An antibody Fv against an endonuclease VII domain-containing protein

The starting design is an antibody Fv that sits across a helix and the following loop of an endonuclease VII domain-containing protein from Pseudonocardiaceae. All structures and outcomes here are computed predictions, and none has been measured.

Target: MSRERYHRTLADQRDRRYRSRYGISSEQVDLLRYEQGYCCAICGRAESDLTQGLVVDHCHITDTVRALLCTTCNAGIGQFQDSPDLLRAAVAYLARADELIATYESERDYE

Starting design: VH: EVQLQQSGPELVKPGASVKISCKASGYIDTYSQINWVKQSHGKNLEWIGLIWLVNGNARYNQKFKGKATLTVDKSSRTAYMELLSLTSEDSAVYYCARFGSVPTDGNVWGAGTTVTVSS VL: DIQMTQTTSSLSASLGDRVTISCRASQDIGNGVHWYQQKPDGTVNLLIFYKDYLQSGVPSRFSGSGSGTDYSLTISNLEQEDIATYFCQQFSSSSYTFGGGTKLEIK

Here is the predicted structure of the unmutated complex.
Amino acid sequence: MSRERYHRTLADQRDRRYRSRYGISSEQVDLLRYEQGYCCAICGRAESDLTQGLVVDHCHITDTVRALLCTTCNAGIGQFQDSPDLLRAAVAYLARADELIATYESERDYE
Amino acid sequence: EVQLQQSGPELVKPGASVKISCKASGYIDTYSQINWVKQSHGKNLEWIGLIWLVNGNARYNQKFKGKATLTVDKSSRTAYMELLSLTSEDSAVYYCARFGSVPTDGNVWGAGTTVTVSS
Amino acid sequence: DIQMTQTTSSLSASLGDRVTISCRASQDIGNGVHWYQQKPDGTVNLLIFYKDYLQSGVPSRFSGSGSGTDYSLTISNLEQEDIATYFCQQFSSSSYTFGGGTKLEIK
């Protein structure tokens, strides 16, 4: 029979209350700290070395918590609009800049 | 299925160092970290530290700074722990572990590596 | 560091018994506790996570409870395969610590 009936059990109601009250599951945050070793999921910096600790990275489109990040990594991916494509373009830009410098130095040597 | 394969037992002399390994097999995210735990006298468990497989960043329990050094080989997905200036107090079983949560297959521990420091 | 104390280091019980293993934290750790089983061969398995959730594949006769500083692992209807040492672990702080273990033996 229907999965809809099971979504109204007492256990389901408790879980929805936590999600509603906090906008995220406090259980998920606690477990992410454990899994991430109290470090930023991107750069690996320890929470104890961070002035503002770890912040929750939450995707508002999918309504899911992705990970815990330091404020720098969180702000950085946000400035690239949380876009993997823009981040890949930035990587390519930095690699091309290094390549252009190497090319310029090589051509100078031949002159 | 994720498994952690640890190197075999080590018999070493006081004052020497030893390097033990922990190789991840099966699916493991490169953004995972490997934790190391010391078990003394078959009972007392102590967290030593962790290391991120993707970049080799390590975090240590203050008690083990200067005693343990954690490194990784990214290409072989192998974590290493080196123990320095060994004494009889370093004789223990050393575990590596991935500390997991509900969305994954949970905690995964290696079988342990016995280190015996004897003159 | 948060200290975890398992006052009972060894415990004997009979098959079918209800066994309770206690763990006390030096400060409030909320739900930040796991329970592990270490078999005689050294194999370590997570049994209970986040205080009272049963890990996948673990028999339902295992349960966790507690709050604040006092936590318990309960084994209802003890079986031969439950011969092991049981450890609590706090992860409420960045410096993970374990209890001293409780070795469970069958009379």
């Amino acid at each position: 029979m229907s999965r809809e009936r099971y979504h109204r059990t007492l256990a389901d109601q408790r879980d929805r209350r936590y999600r509603s009250r906090y906008g995220i599951s406090s259980e998920q945050v606690d477990l992410l700290r454990y899994e991430q070793g109290y470090c930023c999921a991107i750069c690996g910096r320890a929470e104890s070395d961070l002035t503002q600790g770890l912040v929750v990275d939450h995707c508002h489109i999918t309504d899911t918590v992705r990970a815990l990040l330091c404020t720098t990594c969180n702000a950085g991916i946000g400035q690239f609009q949380d876009s993997p494509d823009l981040l890949r373009a930035a990587v390519a830009y930095l690699a091309r800049a290094d390549e252009l410098i190497a090319t310029y130095e090589s051509e100078r040597d031949y002159e | 299925e994720v498994q952690l394969q640890q190197s075999g037992p080590e018999l070493v002399k006081p004052g020497a160092s030893v390097k033990i390994s922990c190789k991840a097999s099966g699916y493991i995210d490169t953004y995972s970290q490997i934790n190391w735990v010391k078990q003394s006298h078959g009972k007392n468990l102590e967290w030593i530290g962790l290391i991120w497989l993707v970049n080799g960043n390590a975090r240590y329990n203050q008690k083990f700074k200067g005693k343990a050094t954690l490194t990784v080989d990214k290409s072989s997905r192998t974590a290493y722990m080196e123990l320095l200036s060994l004494t009889s107090e370093d004789s223990a079983v050393y575990y590596c572990a991935r500390f997991g949560s509900v969305p994954t297959d949970g905690n995964v521990w290696g079988a342990g590596t016995t280190v015996t420091v004897s003159s | 560091d948060i200290q975890m104390t398992q006052t009972t280091s060894s415990l004997s019980a009979s098959l079918g018994d209800r066994v309770t293993i206690s763990c006390r934290a030096s400060q409030d750790i909320g739900n930040g506790v796991h329970w592990y089983q270490q078999k005689p061969d050294g194999t370590v398995n997570l049994l209970i996570f986040y205080k009272d959730y049963l890990q996948s594949g673990v028999p339902s006769r295992f349960s966790g409870s507690g709050s604040g500083t006092d936590y318990s692992l309960t084994i209802s209807n003890l079986e031969q395969e439950d011969i092991a040492t049981y450890f609590c672990q706090q992860f409420s702080s960045s410096s993970y610590t374990f209890g001293g273990g409780t070795k469970l033996e069958i009379k």

Numbering is sequential along each chain. Target Tyr34, on the helix, lies between the two domains, surrounded by VH Phe99 and Asn107 and VL His34, Tyr36, Phe91 and Tyr96. VL CDR2 meets the helix at Glu27, Asp30 and Leu31, VL CDR3 holds target Tyr38, and VH CDR2 covers the loop from Gly37 to Ala46. This design is the first running best.

1. VH N107M + VL H34F replaces two neighbors of target Tyr34: the asparagine hydrogen-bonds to it and the histidine rests against it. Modeling suggests that the binder loses much of its affinity. No reliable pose emerges, but this tyrosine may need polar company around its hydroxyl.

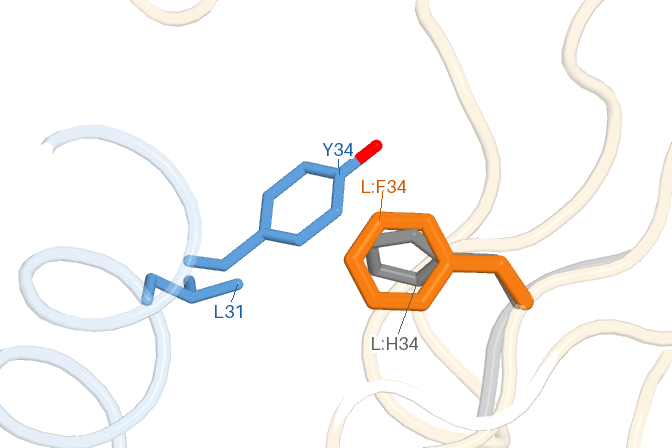
VL H34F is overlaid on the earlier pose near target Leu31 and Tyr34, with the old side chain gray, the new one orange and the target blue. In every panel, a dashed line is a polar contact in that particular model; a bond that most other predictions lack is treated as absent in the text.

2. In VH Q33K + VL S94G + VL Y96R, the glutamine bonds to the backbone of target Glu35, the serine touches Tyr38, and the tyrosine contacts both Tyr34 and Tyr38. The short version: likely much worse binding. The complex cannot be placed with confidence; trading a ring for a charge beside two tyrosines is one plausible cause.

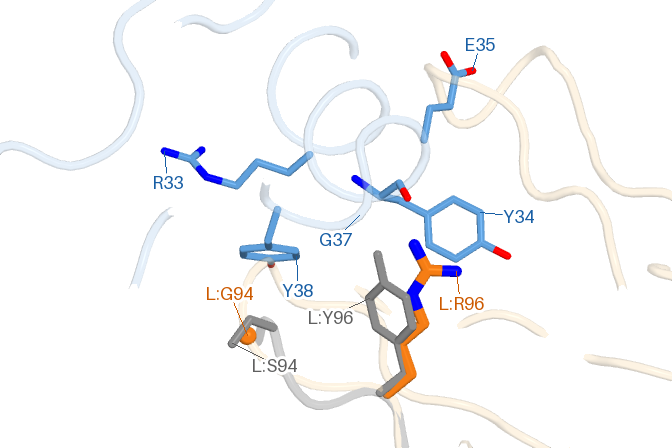
VL Y96R + S94G is overlaid on the earlier pose near target Tyr34 and Tyr38.

3. VH R59K + VL Y96P changes the same VL tyrosine and an arginine that bonds to the backbone of target Gly37 and touches Ala46. The predicted binding outlook is strongly negative. There is no dependable structure to inspect, though proline could hardly cover the surface that an aromatic ring does.

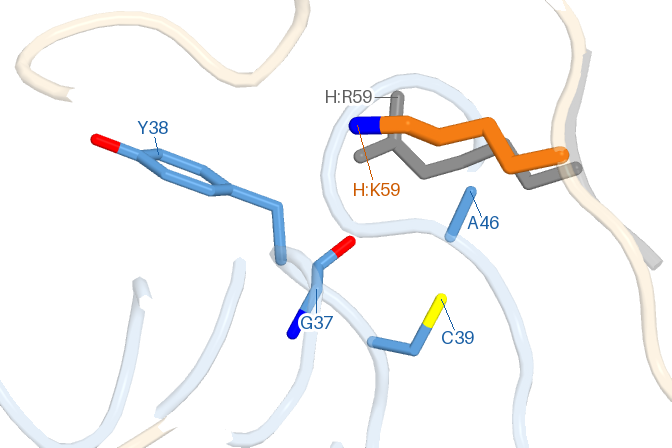
VH R59K is overlaid on the earlier pose near target Gly37 and Ala46.

4. VH R59S + VL Y96R again alters the partners of target Gly37 and of Tyr34 and Tyr38. Placed in the running best, the pair seems highly unfavorable to predicted binding, and the pose is unresolved. Loss of the VL 96 ring is common to designs 2 through 4, which makes it a suspect, although none isolates it.

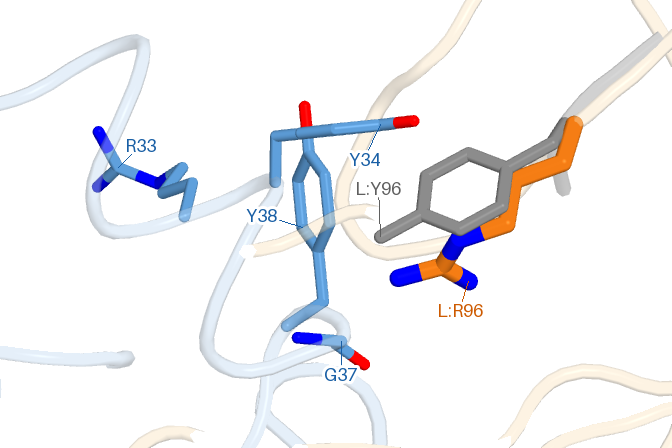
VL Y96R is overlaid on the earlier pose near target Tyr34, Gly37 and Tyr38.

5. VH R59Y + F99V replaces the arginine at target Gly37 and a phenylalanine lying against Tyr34. Modeling suggests a large loss of affinity. No trustworthy pose results; valine may leave a gap beside Tyr34, and tyrosine may miss the arginine's backbone bond.

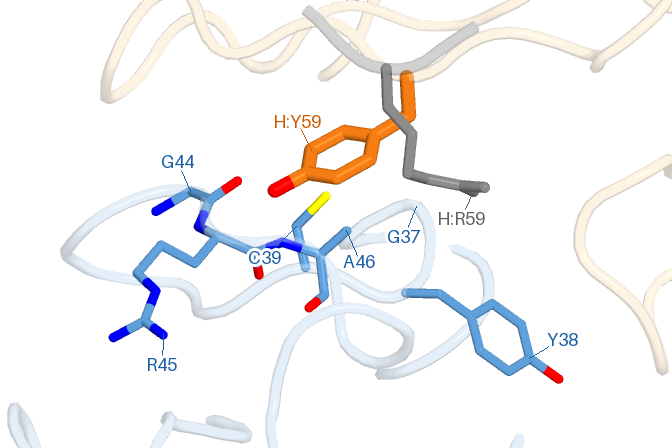
VH R59Y is overlaid on the earlier pose near target Gly37, Cys39 and Ala46.

6. VH T104P changes a CDR3 threonine that only grazes target Glu35. In short, binding is predicted to improve, and this becomes the running best. The pose shifts, leaving the proline just brushing target Arg14. So little contact does not explain the gain; proline may instead restrict the loop to a useful shape.

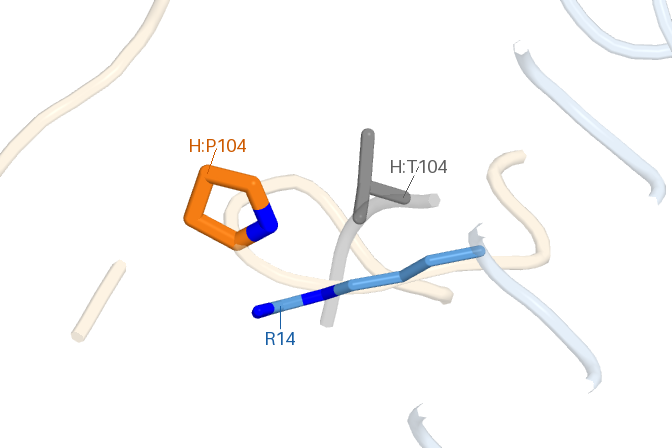
VH T104P is shown in the new pose near target Arg14.

7. In VH N57I + VL Y50N, the old asparagine bonds to the backbone of target Cys43, while the tyrosine lies across Glu27, Asp30 and Leu31 and bonds to Asp30. The computed binding outlook is strongly negative. Isoleucine's side chain cannot make the Cys43 bond, and VL Asn50 bonds to target Tyr38 and the Asp30 backbone without replacing the ring's packing. The pose shifts, and VH Arg59 and VL Tyr53 lose their bonds to target Gly37 and Glu27. Contacts gained elsewhere apparently do not compensate.

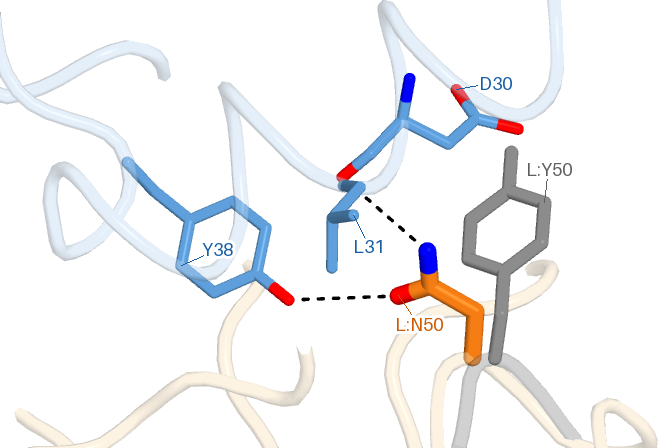
VL Y50N is shown in the new pose with target Asp30, Leu31 and Tyr38.

8. VH F99I + VL Y50R + VL Q89Y replaces the phenylalanine on target Tyr34, the tyrosine over Asp30, and a glutamine that scarcely reaches Tyr34. The combination seems very unfavorable to modeled binding. Its pose is uncertain, but nearby target acids seem insufficient to offset losing two established rings and possibly crowding Tyr34.

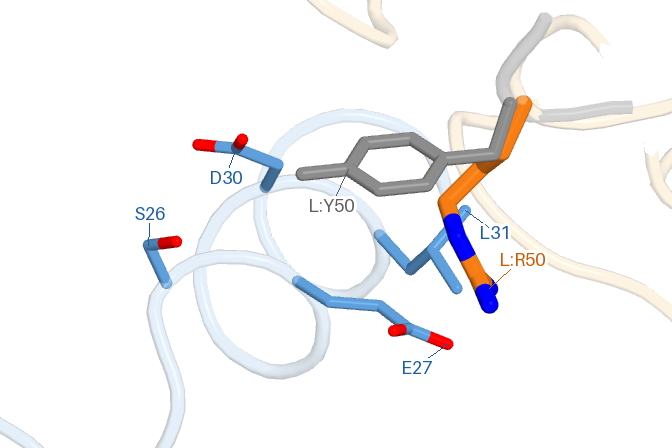
VL Y50R is overlaid on the earlier pose near target Glu27, Asp30 and Leu31.

9. VH Y31S + Q33N shortens two CDR1 residues: the tyrosine skims target Ala41, and the glutamine bonds to the Glu35 backbone and touches Gln36. Modeling suggests a large gain in affinity, and both replacements join the running best. VH Asn33 keeps the bond but gives up Gln36, while VH Ser31 stays marginal. No added contact explains this; the smaller side chains may simply fit with less strain.

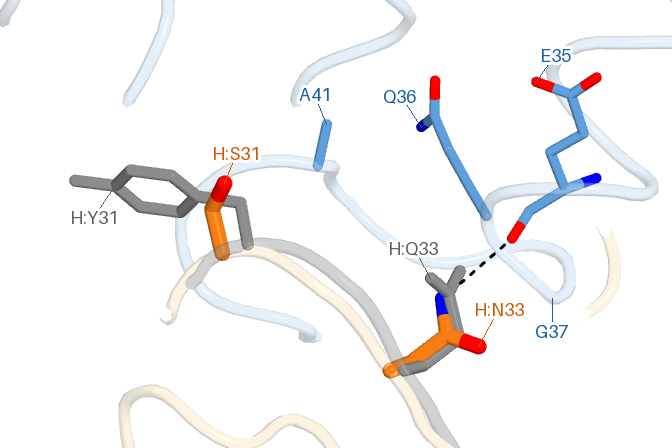
VH Y31S + Q33N is shown in the new pose with target Glu35, Gln36 and Ala41.

10. VH V54T + VL Y50W changes a valine at the fringe of target Ile42 and the tyrosine bonded to Asp30. The short version: likely worse binding. The Fv adopts a different pose, with VL Trp50 against target Ile24 and Gln28 and VH Thr54 making no lasting contact. The larger ring may not fit the tyrosine's place on the helix.

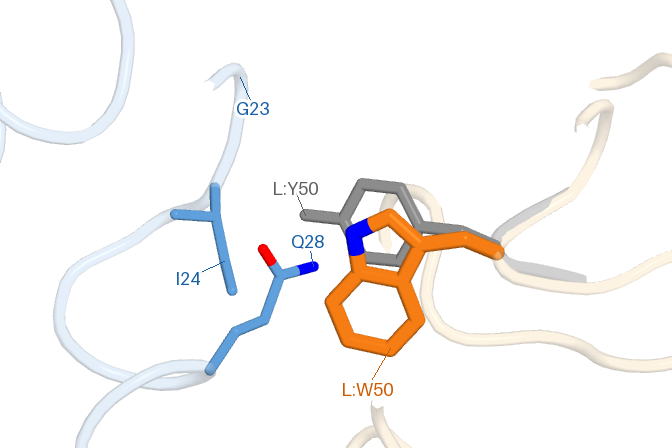
VL Y50W is shown in the new pose with target Ile24 and Gln28.

11. VH V102L enlarges a CDR3 valine in glancing contact with target Glu35. The predicted binding outlook is neutral, so valine stays. Leucine reaches Glu35 just as faintly, and its extra carbon apparently finds nothing useful to cover.

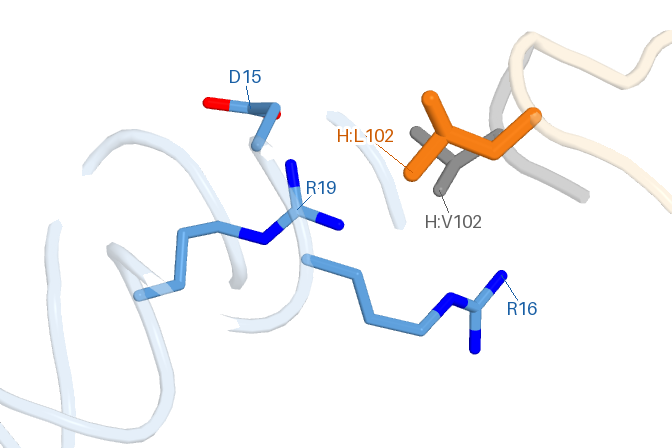
VH V102L is shown in the new pose near target Asp15, Arg16 and Arg19.

12. VH R59K, now alone, replaces the arginine that bonds to the backbone of target Gly37 and rests on Cys39 and Ala46. In the running best, it seems unfavorable to predicted binding. Lysine keeps the Gly37 bond and the Cys39 contact but loses Ala46. Since the charge is unchanged, arginine's reach and flat guanidinium group probably matter.

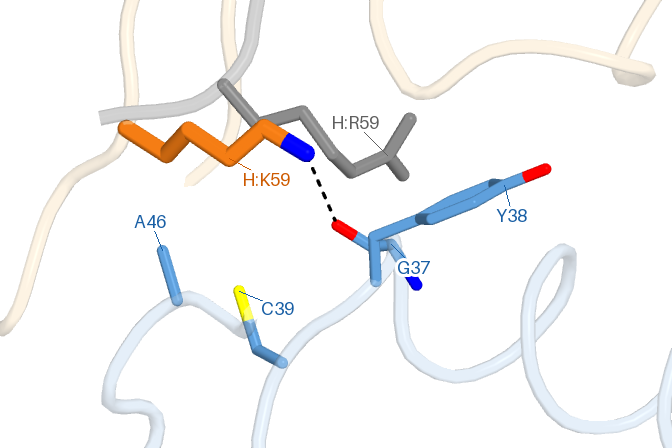
VH R59K is shown with target Gly37, Cys39 and Ala46.

13. VH G100R adds a side chain where glycine hardly meets target Tyr34 and Glu35. Modeling suggests that the binder retains about the same affinity, and the replacement is not kept. The arginine lies against Glu35, and a close approach between that acid and VH Asp105 disappears. The cost of ordering a long side chain may cancel those benefits.

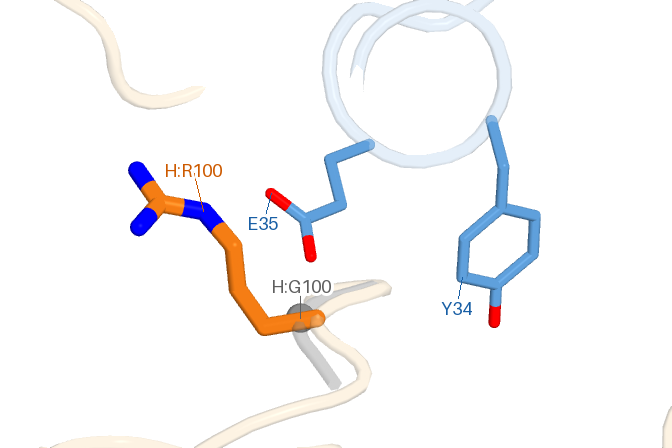
VH G100R is shown with target Tyr34 and Glu35.

14. VH W52H + N55T + N57R reworks CDR2, where the tryptophan spans target Gln36, Cys39 to Ala41, and Gly44, and both asparagines bond to the Cys43 backbone. In short, little change is predicted, and the running best stands. VH His52 bonds to the backbone of target Ala41 and Ile42, and both other replacements keep the Cys43 bonds. VH Arg57 also meets target Arg45, bringing like charges close. New polar contacts may roughly balance the lost packing.

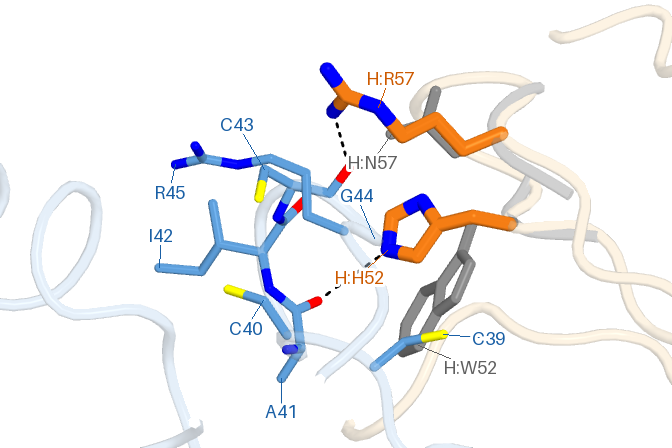
VH W52H + N57R is shown along the target loop from Cys39 to Arg45.

15. VH N55V + VH N57R + VL Y96F changes the same asparagines at target Cys43, plus the tyrosine that contacts Tyr34 and Tyr38 and bonds to the backbone of Arg33 and Tyr34. The computed binding outlook is positive, and all three enter the running best. VH Val55 rests on Cys43, while VH Arg57 keeps the backbone bond and lies along Gly44 and Arg45. VL Phe96 covers target Tyr34, Gly37 and Tyr38, so the hydroxyl seems dispensable. Elsewhere, VH Val102 gains target Gln13 and Arg17, and VL Phe49 gains Gln13. Broader packing is a likely reason, though no single replacement can be credited.

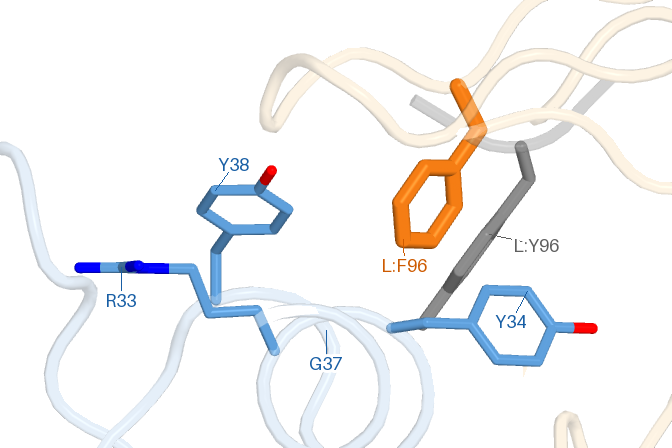
VL Y96F is shown with target Arg33, Tyr34, Gly37 and Tyr38.

16. VH N33G + VH R59K + VL S94N alters the residues bonded to the backbone of target Glu35 and Gly37 and the serine on Tyr38. Together they seem unfavorable to modeled binding. The glycine and the new asparagine make no consistent contact, lysine again loses Ala46, and VH Val102 leaves target Gln13. Given design 12, the lysine probably explains part of the loss.

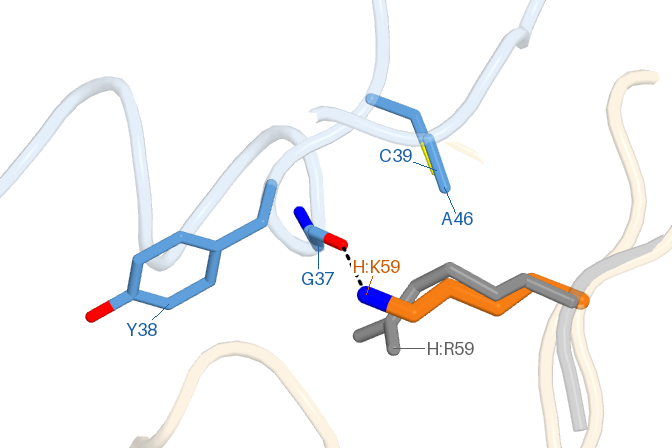
VH R59K is shown beside target Gly37, Tyr38, Cys39 and Ala46.

17. VH N33Q + VL S94M lengthens the asparagine bonded to target Glu35 and the serine touching Tyr38. Modeling suggests that the binder loses affinity. Glutamine keeps the bond and methionine reaches target Tyr38, Glu47 and Ser48, but VH Val102 and Pro103 lose contacts with target Gln13, Arg17 and Leu10. The added bulk may ease VH CDR3 away from those residues.

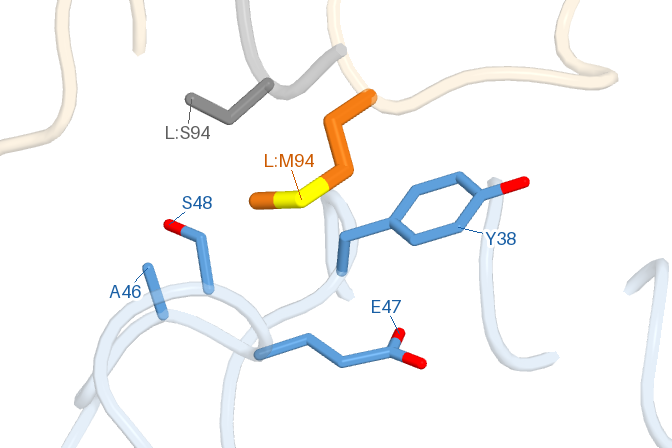
VL S94M is shown with target Tyr38, Glu47 and Ser48.

The best overall is design 15, which carries VH Y31S + Q33N + N55V + N57R + T104P and VL Y96F. It has a confidently modeled interface and is predicted to bind far better than the start.

Final design: VH: EVQLQQSGPELVKPGASVKISCKASGYIDTSSNINWVKQSHGKNLEWIGLIWLVVGRARYNQKFKGKATLTVDKSSRTAYMELLSLTSEDSAVYYCARFGSVPPDGNVWGAGTTVTVSS VL: DIQMTQTTSSLSASLGDRVTISCRASQDIGNGVHWYQQKPDGTVNLLIFYKDYLQSGVPSRFSGSGSGTDYSLTISNLEQEDIATYFCQQFSSSSFTFGGGTKLEIK

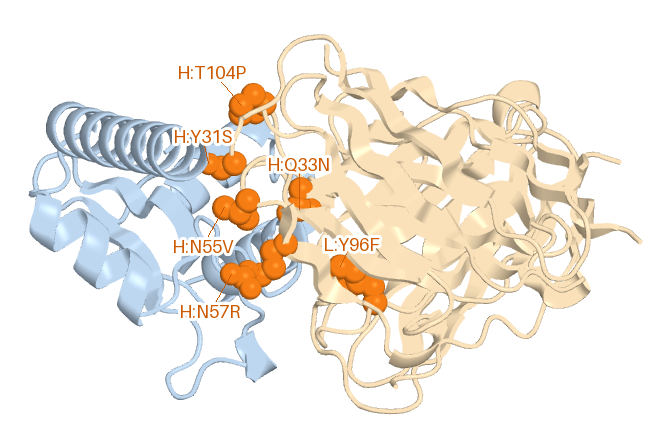
The final complex shows the target in pale blue, the binder in pale orange, and the side chains changed from the start as orange spheres.

The predictions favor a binder that encloses target Tyr34 with rings at VH 99, VL 91 and VL 96, while keeping VL His34 and the hydrogen-bond partners VH Asn107 and VL Tyr36. They favor tyrosine at VL 50 against target Asp30, and VL CDR3 backbone bonds to target Tyr38. Along the target's helix end and loop, they favor bonds to the backbone from VH Asn33, Arg57 and Arg59, with nonpolar packing from VH Trp52 and Val55. Proline at VH 104 and arginine over lysine at VH 59 are the preferences supported by single replacements. The other warnings come from combinations: avoid stripping the rings or polar partners around target Tyr34, replacing VL Tyr50, or adding bulk at VH 33 and VL 94.